# A nanobody against a DUF4286 domain-containing protein

A phenylalanine on a β-strand was the most distinctive residue of this site on the target, a DUF4286 domain-containing protein. Around it lay small polar and aliphatic side chains, bordered by loops carrying charged residues.

Target sequence: MIIYNVTINIDDSVHDKWVNWMKTKHIDDVLATGLFHKAKMIKVLVEEEMGGTTYSIQYFTDSKQKLEDYYTYHAPRLREEGARMFGDKMLAFRTELEVLDEFFTRKN

Starting nanobody (VHH): QLQLVESGGGLVQAGGSLRLSCTASGSTYDMGWFRQGPGKEREFVAVISRSGSVIYYVDSVKGRFTISRDNAKNTLYLQMNSLKSEDTAVYYCAALSYLNPLYIYWGKGTRVTVSS

A model of the two together, with the target as the first chain:
């Protein structure tokens, strides 16, 4: 299980517009590529020295090859849409993570 | 805690060049540059992936600025050419660390002044 994580700091002036766009359009557009089967939108609970609000958007896929296909065939146009709408008010940093295991509370 | 220290700012005449550096105290994923001009909101300038293979610039600096990194030195660079008065700003380094990849770490900034 591979997680494509996008850490985004969004400026206060466009925050509500960006949150609405993420929840109602952009995340769905990424999932519609068929390369990810799940997404999580996570608020990072920190006070940013430079202002704004920081979110982590995690997209889940079962192979590194699907992630490489996303970069090659879809990422340029999807990133350009966000850049066009939010420009220099949106910072996005990307990491790739691998889920090694999951652990749950035991009930007895 | 990841520490980020910028250097290389200064006064430069329009049309001139300047090179900024940012040294990180540890390993990082994506790194980037921001700037905040006098009386302006902060703005994105450029970001580079750890491998250097994925690079993005804001349109206003494309063709003039080049972002690069040296992972052996944990150092990020911004080569700024053909500088314009609108490039006057405090330039900040930002990064994700290996230890806390959800958290953005910010530098304290280096000042660039472009005179006409």

Residues are numbered sequentially along each chain, without an antibody numbering scheme. All structures and changes in binding were computed, and none was measured.

At the start, binder D30, F34, A94 and L96 gathered around that phenylalanine, target F93. The binder's CDR3 loop crossed target T7 and N9, while its framework met target D88 and K89. A script chose the substitutions, and each variant was built on and compared with the best design so far, the incumbent.

## Around target F93 and the G87–D88 loop

The first variant combined D30E, S49D, Y56W and A94V. Binder D30, in CDR1, lay against target F93 and R94 and hydrogen-bonded to the R94 backbone. Binder S49 had no steady partner, Y56 met target R79, and A94 met target F93. With these substitutions, predicted affinity rose, and all four were carried forward.

E30 kept the aspartate's contacts, D49 remained unengaged, W56 lay on target G87 and D88, and V94 reached target L91 as well as F93. Binder R42 also gained a salt bridge to target D11. Fuller packing may have helped, but no single substitution could be credited.

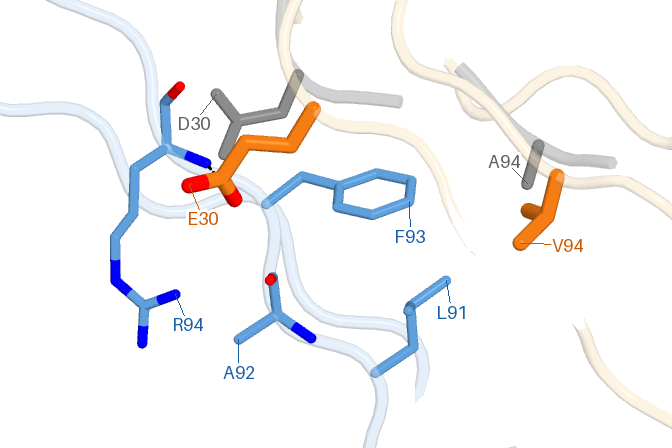
D30E and A94V beside target L91, F93 and R94, with old side chains gray, new ones orange and target residues blue. Throughout, dashed lines are the polar contacts of just the one model drawn; only those that persist from model to model count as bonds in the text.

W56M replaced the binder tryptophan, just beyond CDR2, that covered target G87 and D88. When it was introduced into the incumbent, modelled binding declined. Methionine only grazed target R79 and A83, and binder F44 lost target K89 and M90. A broad ring probably suited the exposed backbone at the glycine better than a flexible chain, and W56 stayed.

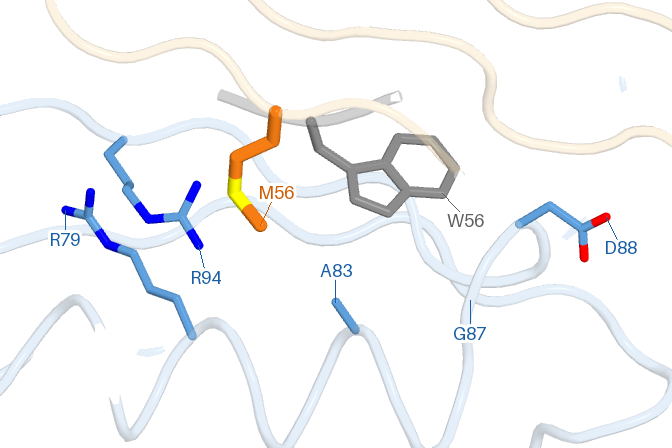
W56M with target R79, A83, G87 and D88.

## The target's strands and the R94 backbone

Y29F, V47T, L102R and I104L came together. Binder Y29 rested on target T95, V47 on target F93, and I104 on target T7, N9 and L91, while L102 skimmed the sheet around target S56. Against the incumbent, the variant was predicted to be equivalent and was set aside. F29 and T47 kept the same partners, R102 leaned on target S56, and L104 added target T54 and F93. The extra contacts brought no evident gain, though opposing effects could have cancelled.

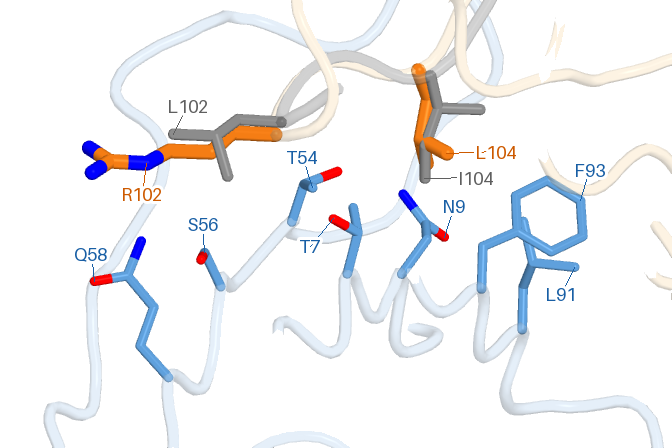
I104L and L102R with target T7, N9, T54, S56, L91 and F93.

I55L altered a binder residue that only brushed target R94. The computed binding call was unchanged, and I55 remained. Leucine made the same glancing contact, so branching probably mattered little at this peripheral position.

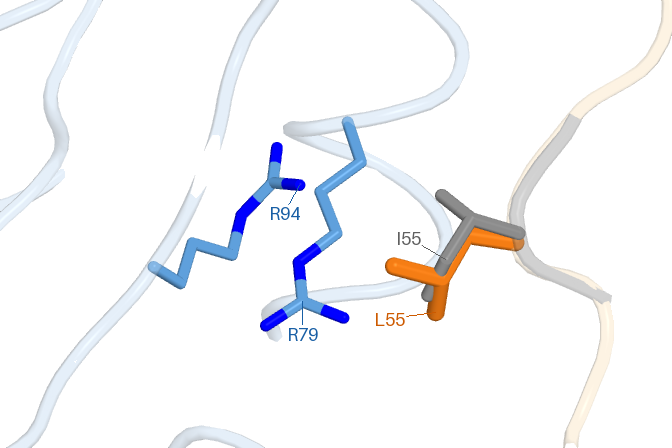
I55L near target R79 and R94.

E30D shortened the binder glutamate that touched target F93 and R94 and bonded to the R94 backbone. Our model estimated that this reversion boosted binding, and it entered the incumbent. D30 retained the hydrogen bond and target F93 but no longer packed against R94. Binder F44 gained target N9, while W56 lost target D88. The shorter acid may have made the same bond at a smaller cost in flexibility.

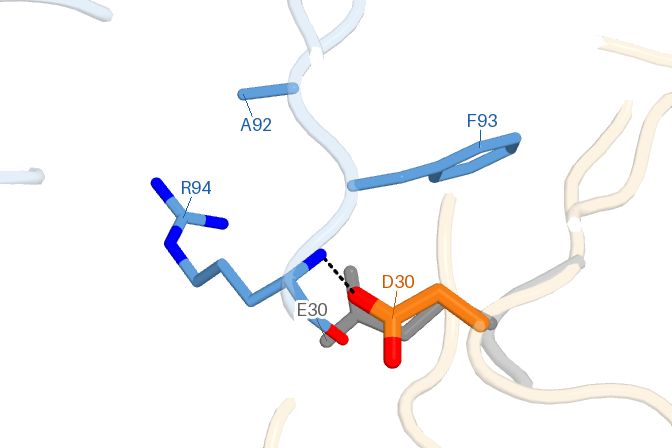
E30D beside target A92, F93 and R94.

P101I replaced a CDR3 proline that touched target T95 and hydrogen-bonded through its backbone to target T7. With P101I, predicted affinity stayed about where it was, and proline was retained. Isoleucine preserved both interactions and reached target N5 and L97, suggesting that added side-chain coverage here was worth little.

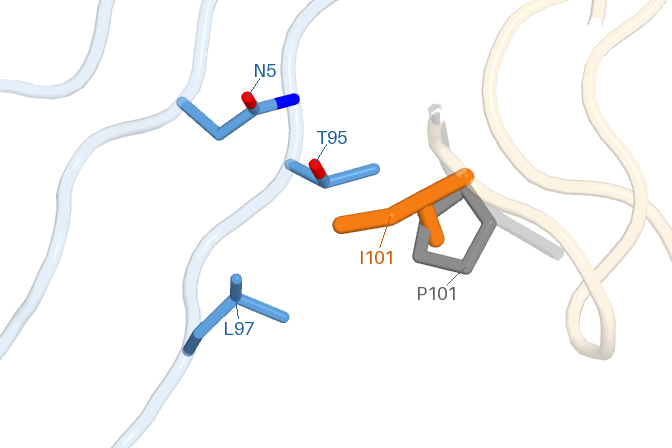
P101I with target N5, T95 and L97.

G32A added a methyl group just after CDR1, where the binder scarcely reached target F93. When it was introduced, modelled binding held steady, and the incumbent stood. Alanine settled against the ring, but binder V94 and I104 both lost target L91, so the gain and losses may have balanced.

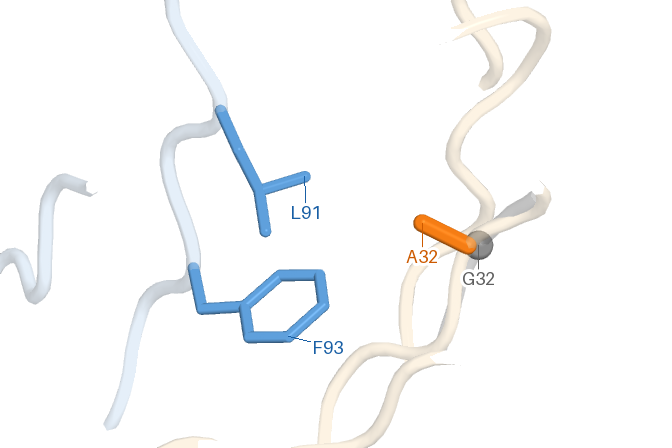
G32A beside target L91 and F93.

D30I put a branched hydrocarbon in place of the binder acid that touched target F93 and bonded to the R94 backbone. Against the incumbent, it was predicted to be far weaker. No reliable pose emerged, so its contacts could not be read. Losing a side chain able to accept a hydrogen bond was a plausible cause.

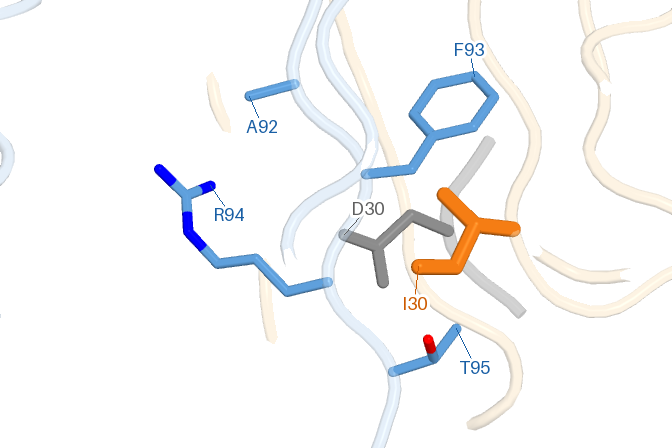
D30I with target A92, F93, R94 and T95.

## CDR3 and CDR1 over target T7 and F93

The next variant joined D30E, V94A, Y103K and I104R. Binder D30 held the target R94 backbone, V94 touched target L91 and F93, Y103 touched target V44, and I104 covered target T7, N9, T54 and L91. The computed call was greatly weakened binding, with no dependable placement of the nanobody. Bringing positive charges onto largely uncharged surface while trimming V94 could have disrupted packing, but the variant did not separate these effects.

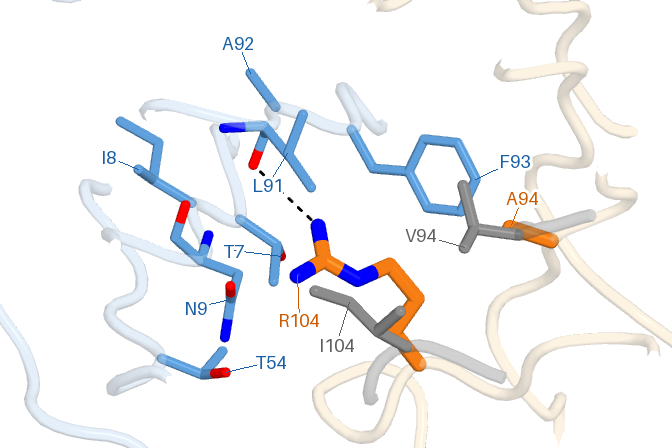
I104R and V94A with target T7, N9, T54, L91 and F93.

L102T changed the CDR3 leucine that lightly brushed target N5, T7, V44, T54, S56 and Q58. Our model estimated that it diminished binding, so leucine stayed. Threonine brushed the same residues, and binder W56 regained target D88. The contacts did not explain the decline.

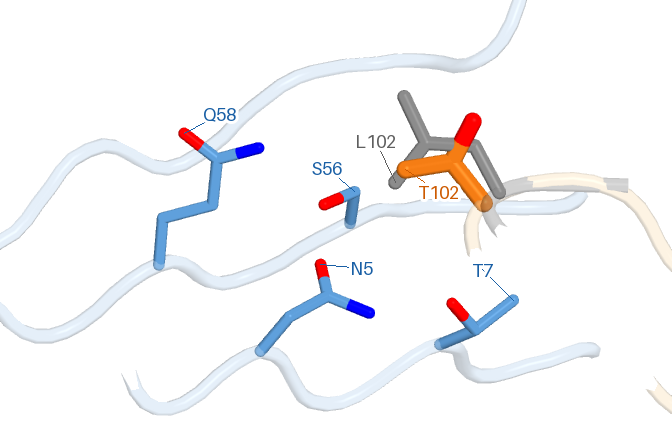
L102T over target N5, T7, S56 and Q58.

Y29F, G32E, V54T and L96I were tested as a group. Binder Y29 lay on target T95 and L96 on target T7 and F93, while G32 and V54 made marginal contact with target F93 and R79, respectively. With these substitutions, predicted affinity fell sharply, and the complex could not be modelled with confidence. A glutamate crowded against the target's aromatic ring was one suspect, although it was not tested alone.

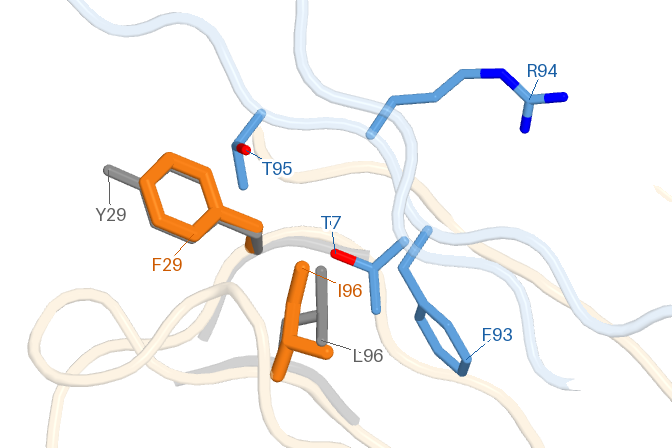
L96I and Y29F with target T7, F93, R94 and T95.

D30Y placed an aromatic ring where the binder's aspartate met target F93 and the R94 backbone. When it was introduced into the incumbent, modelled binding declined steeply. Tyrosine still made a hydrogen bond to that backbone and lay against both residues, but binder F44 lost target N9 and L96 lost target T7. The bond alone was apparently insufficient. Together with glutamate and isoleucine, tyrosine pointed to a preference for a short, acidic side chain.

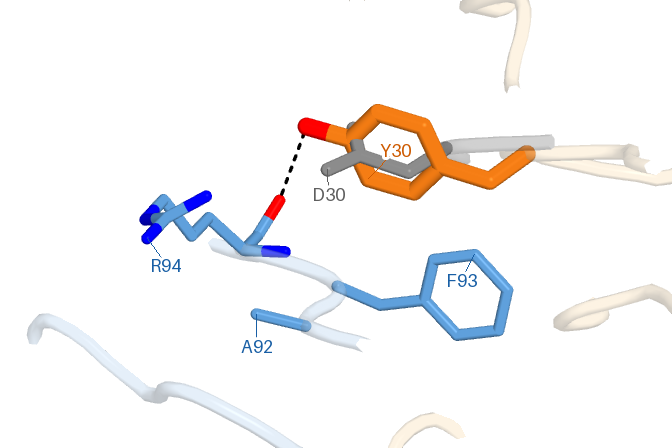
D30Y beside target A92, F93 and R94.

L96G removed the side chain near the start of CDR3 that rested on target T7 and F93. Against the incumbent, the variant was predicted to be stronger, and it took over. Glycine hardly reached target F93, but binder Y29 now spread onto target F93 and R94, and P101 shifted from target T95 to L97. The freed space, or glycine's greater backbone freedom, may have let the neighbouring loops seat better.

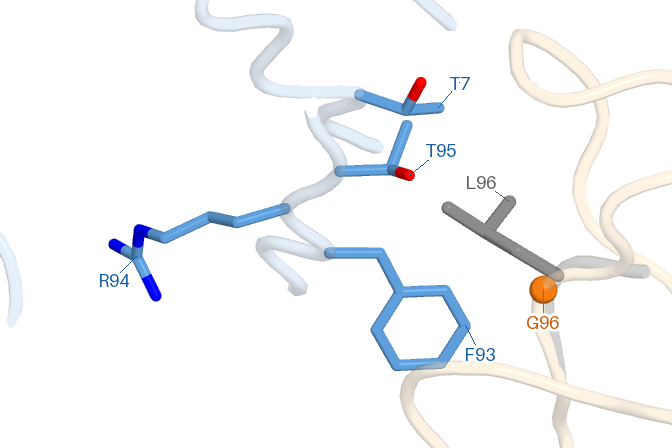
L96G with target T7, F93, R94 and T95.

G32A was then tried in the G96 background, where binder G32 still only grazed target F93. The computed call was weakened binding, and glycine was kept. Alanine again met the ring, while binder F34 traded target M50 for L91, R42 lost its bond to the target M50 backbone, and F44 lost target N9. A previously neutral methyl group now seemed to disturb the framework's fit.

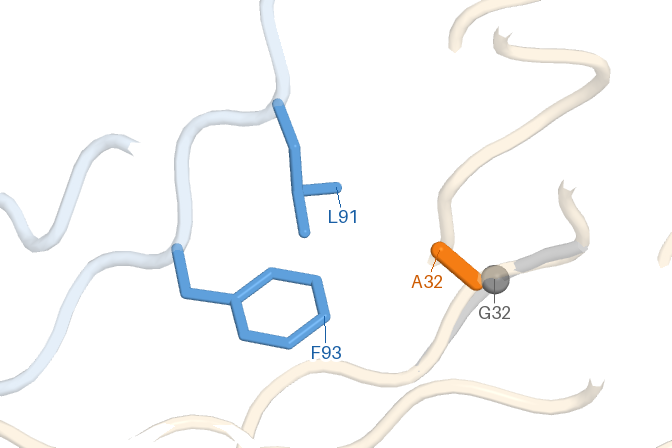
G32A with target L91 and F93.

A95V enlarged a residue at the base of CDR3 that had minimal contact with target F93. Our model estimated that it did not appreciably change binding, and it was not adopted. Valine engaged the ring no further, perhaps because this side chain pointed away from the interface.

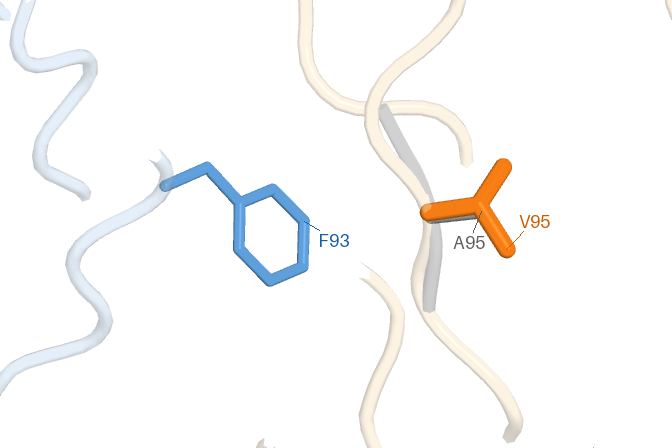
A95V near target F93.

## The target's T95 and N9 patches

Y29W enlarged the CDR1 ring that now spanned target F93, R94 and T95. With Y29W, predicted affinity fell, and tyrosine stayed. Tryptophan kept only target T95, binder L102 lost a backbone hydrogen bond to target T7, and I104 lost target T54. The larger ring probably could not occupy the tyrosine's space without nudging CDR3.

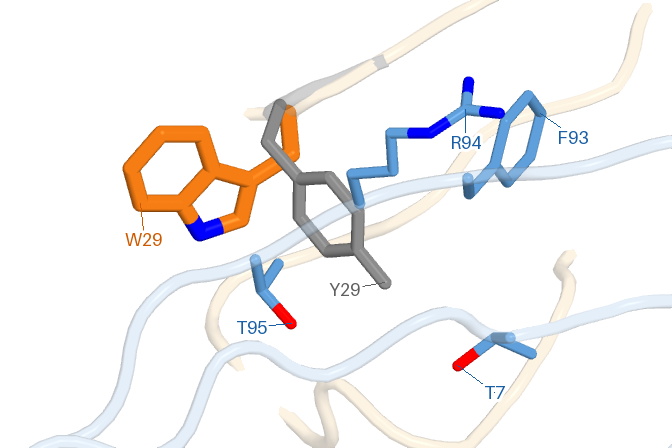
Y29W with target T7, F93, R94 and T95.

I104R, on its own, replaced the CDR3 isoleucine seated among target T7, N9, T54, L91 and F93. When it was introduced, modelled binding declined severely, leaving no trustworthy pose. This uncharged patch probably could not accommodate a long, charged side chain. The substitution might also have sufficed to undo the earlier group that contained it, although the background differed.

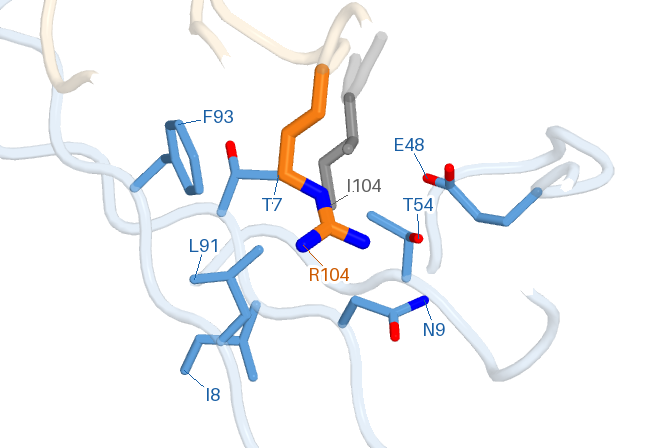
I104R among target T7, N9, E48, T54, L91 and F93.

Y29N exchanged the binder ring lying across target F93, R94 and T95 for a small amide. Against the incumbent, it was predicted to be equivalent and was not carried forward. Asparagine hydrogen-bonded to target T95 and the R94 backbone, while binder L102 lost its bond to target T7 and F44 lost target N9. The new polar contacts appeared to compensate for the lost packing.

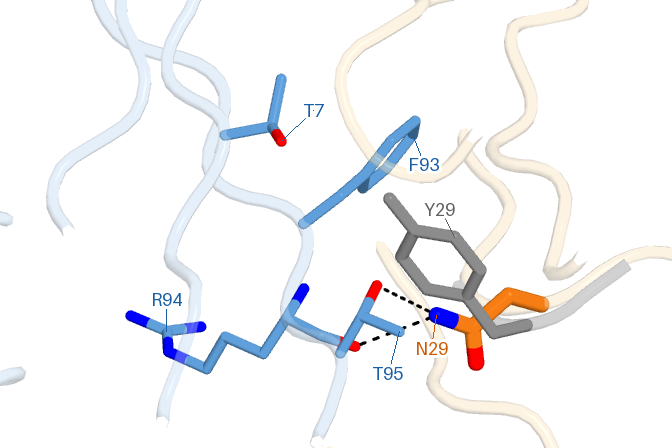
Y29N with target T7, F93, R94 and T95.

## The whole interface

The best design was the incumbent established by L96G. It carried S49D, Y56W, A94V and L96G, with position 30 restored to aspartate. It was predicted to bind far better than the starting nanobody, through a confidently modelled interface.

Final sequence: QLQLVESGGGLVQAGGSLRLSCTASGSTYDMGWFRQGPGKEREFVAVIDRSGSVIWYVDSVKGRFTISRDNAKNTLYLQMNSLKSEDTAVYYCVAGSYLNPLYIYWGKGTRVTVSS

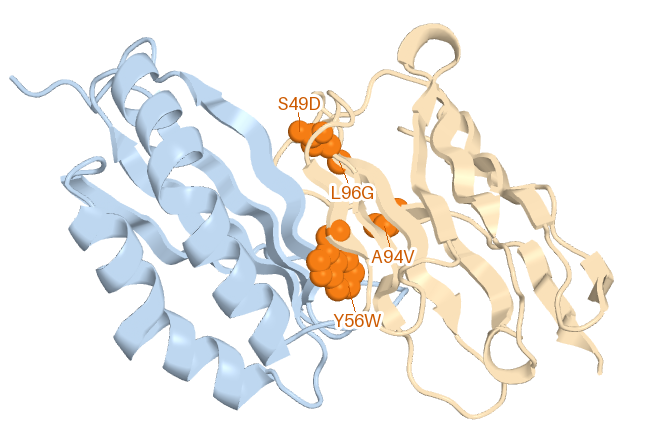
The final complex, with the target pale blue, the binder pale orange and side chains that differ from the start as orange spheres.

The predictions favored a binder that surrounded target F93 without crowding it and hydrogen-bonded to the nearby strands. The clearest preferences were for aspartate at binder position 30, against the target R94 backbone, and an aliphatic residue at 104, over target T7, N9 and L91. Isoleucine served there, and leucine was tolerated within a group. Glycine was favored at binder positions 96 and, in that background, 32. Position 29 accepted either tyrosine's packing or asparagine's hydrogen bonds, tryptophan outperformed methionine at 56, and leucine outperformed threonine at 102.

Binder V94 contacted target L91 and F93, but neither its contribution nor that of D49 was isolated. Binder R42, F44 and W106 held target D11, D88 and E48, respectively, and were never varied. The predictions argued most strongly against isoleucine or tyrosine at binder position 30 and arginine at 104, and also against tryptophan at 29. They favored a close, unobstructed fit around target F93 over added bulk.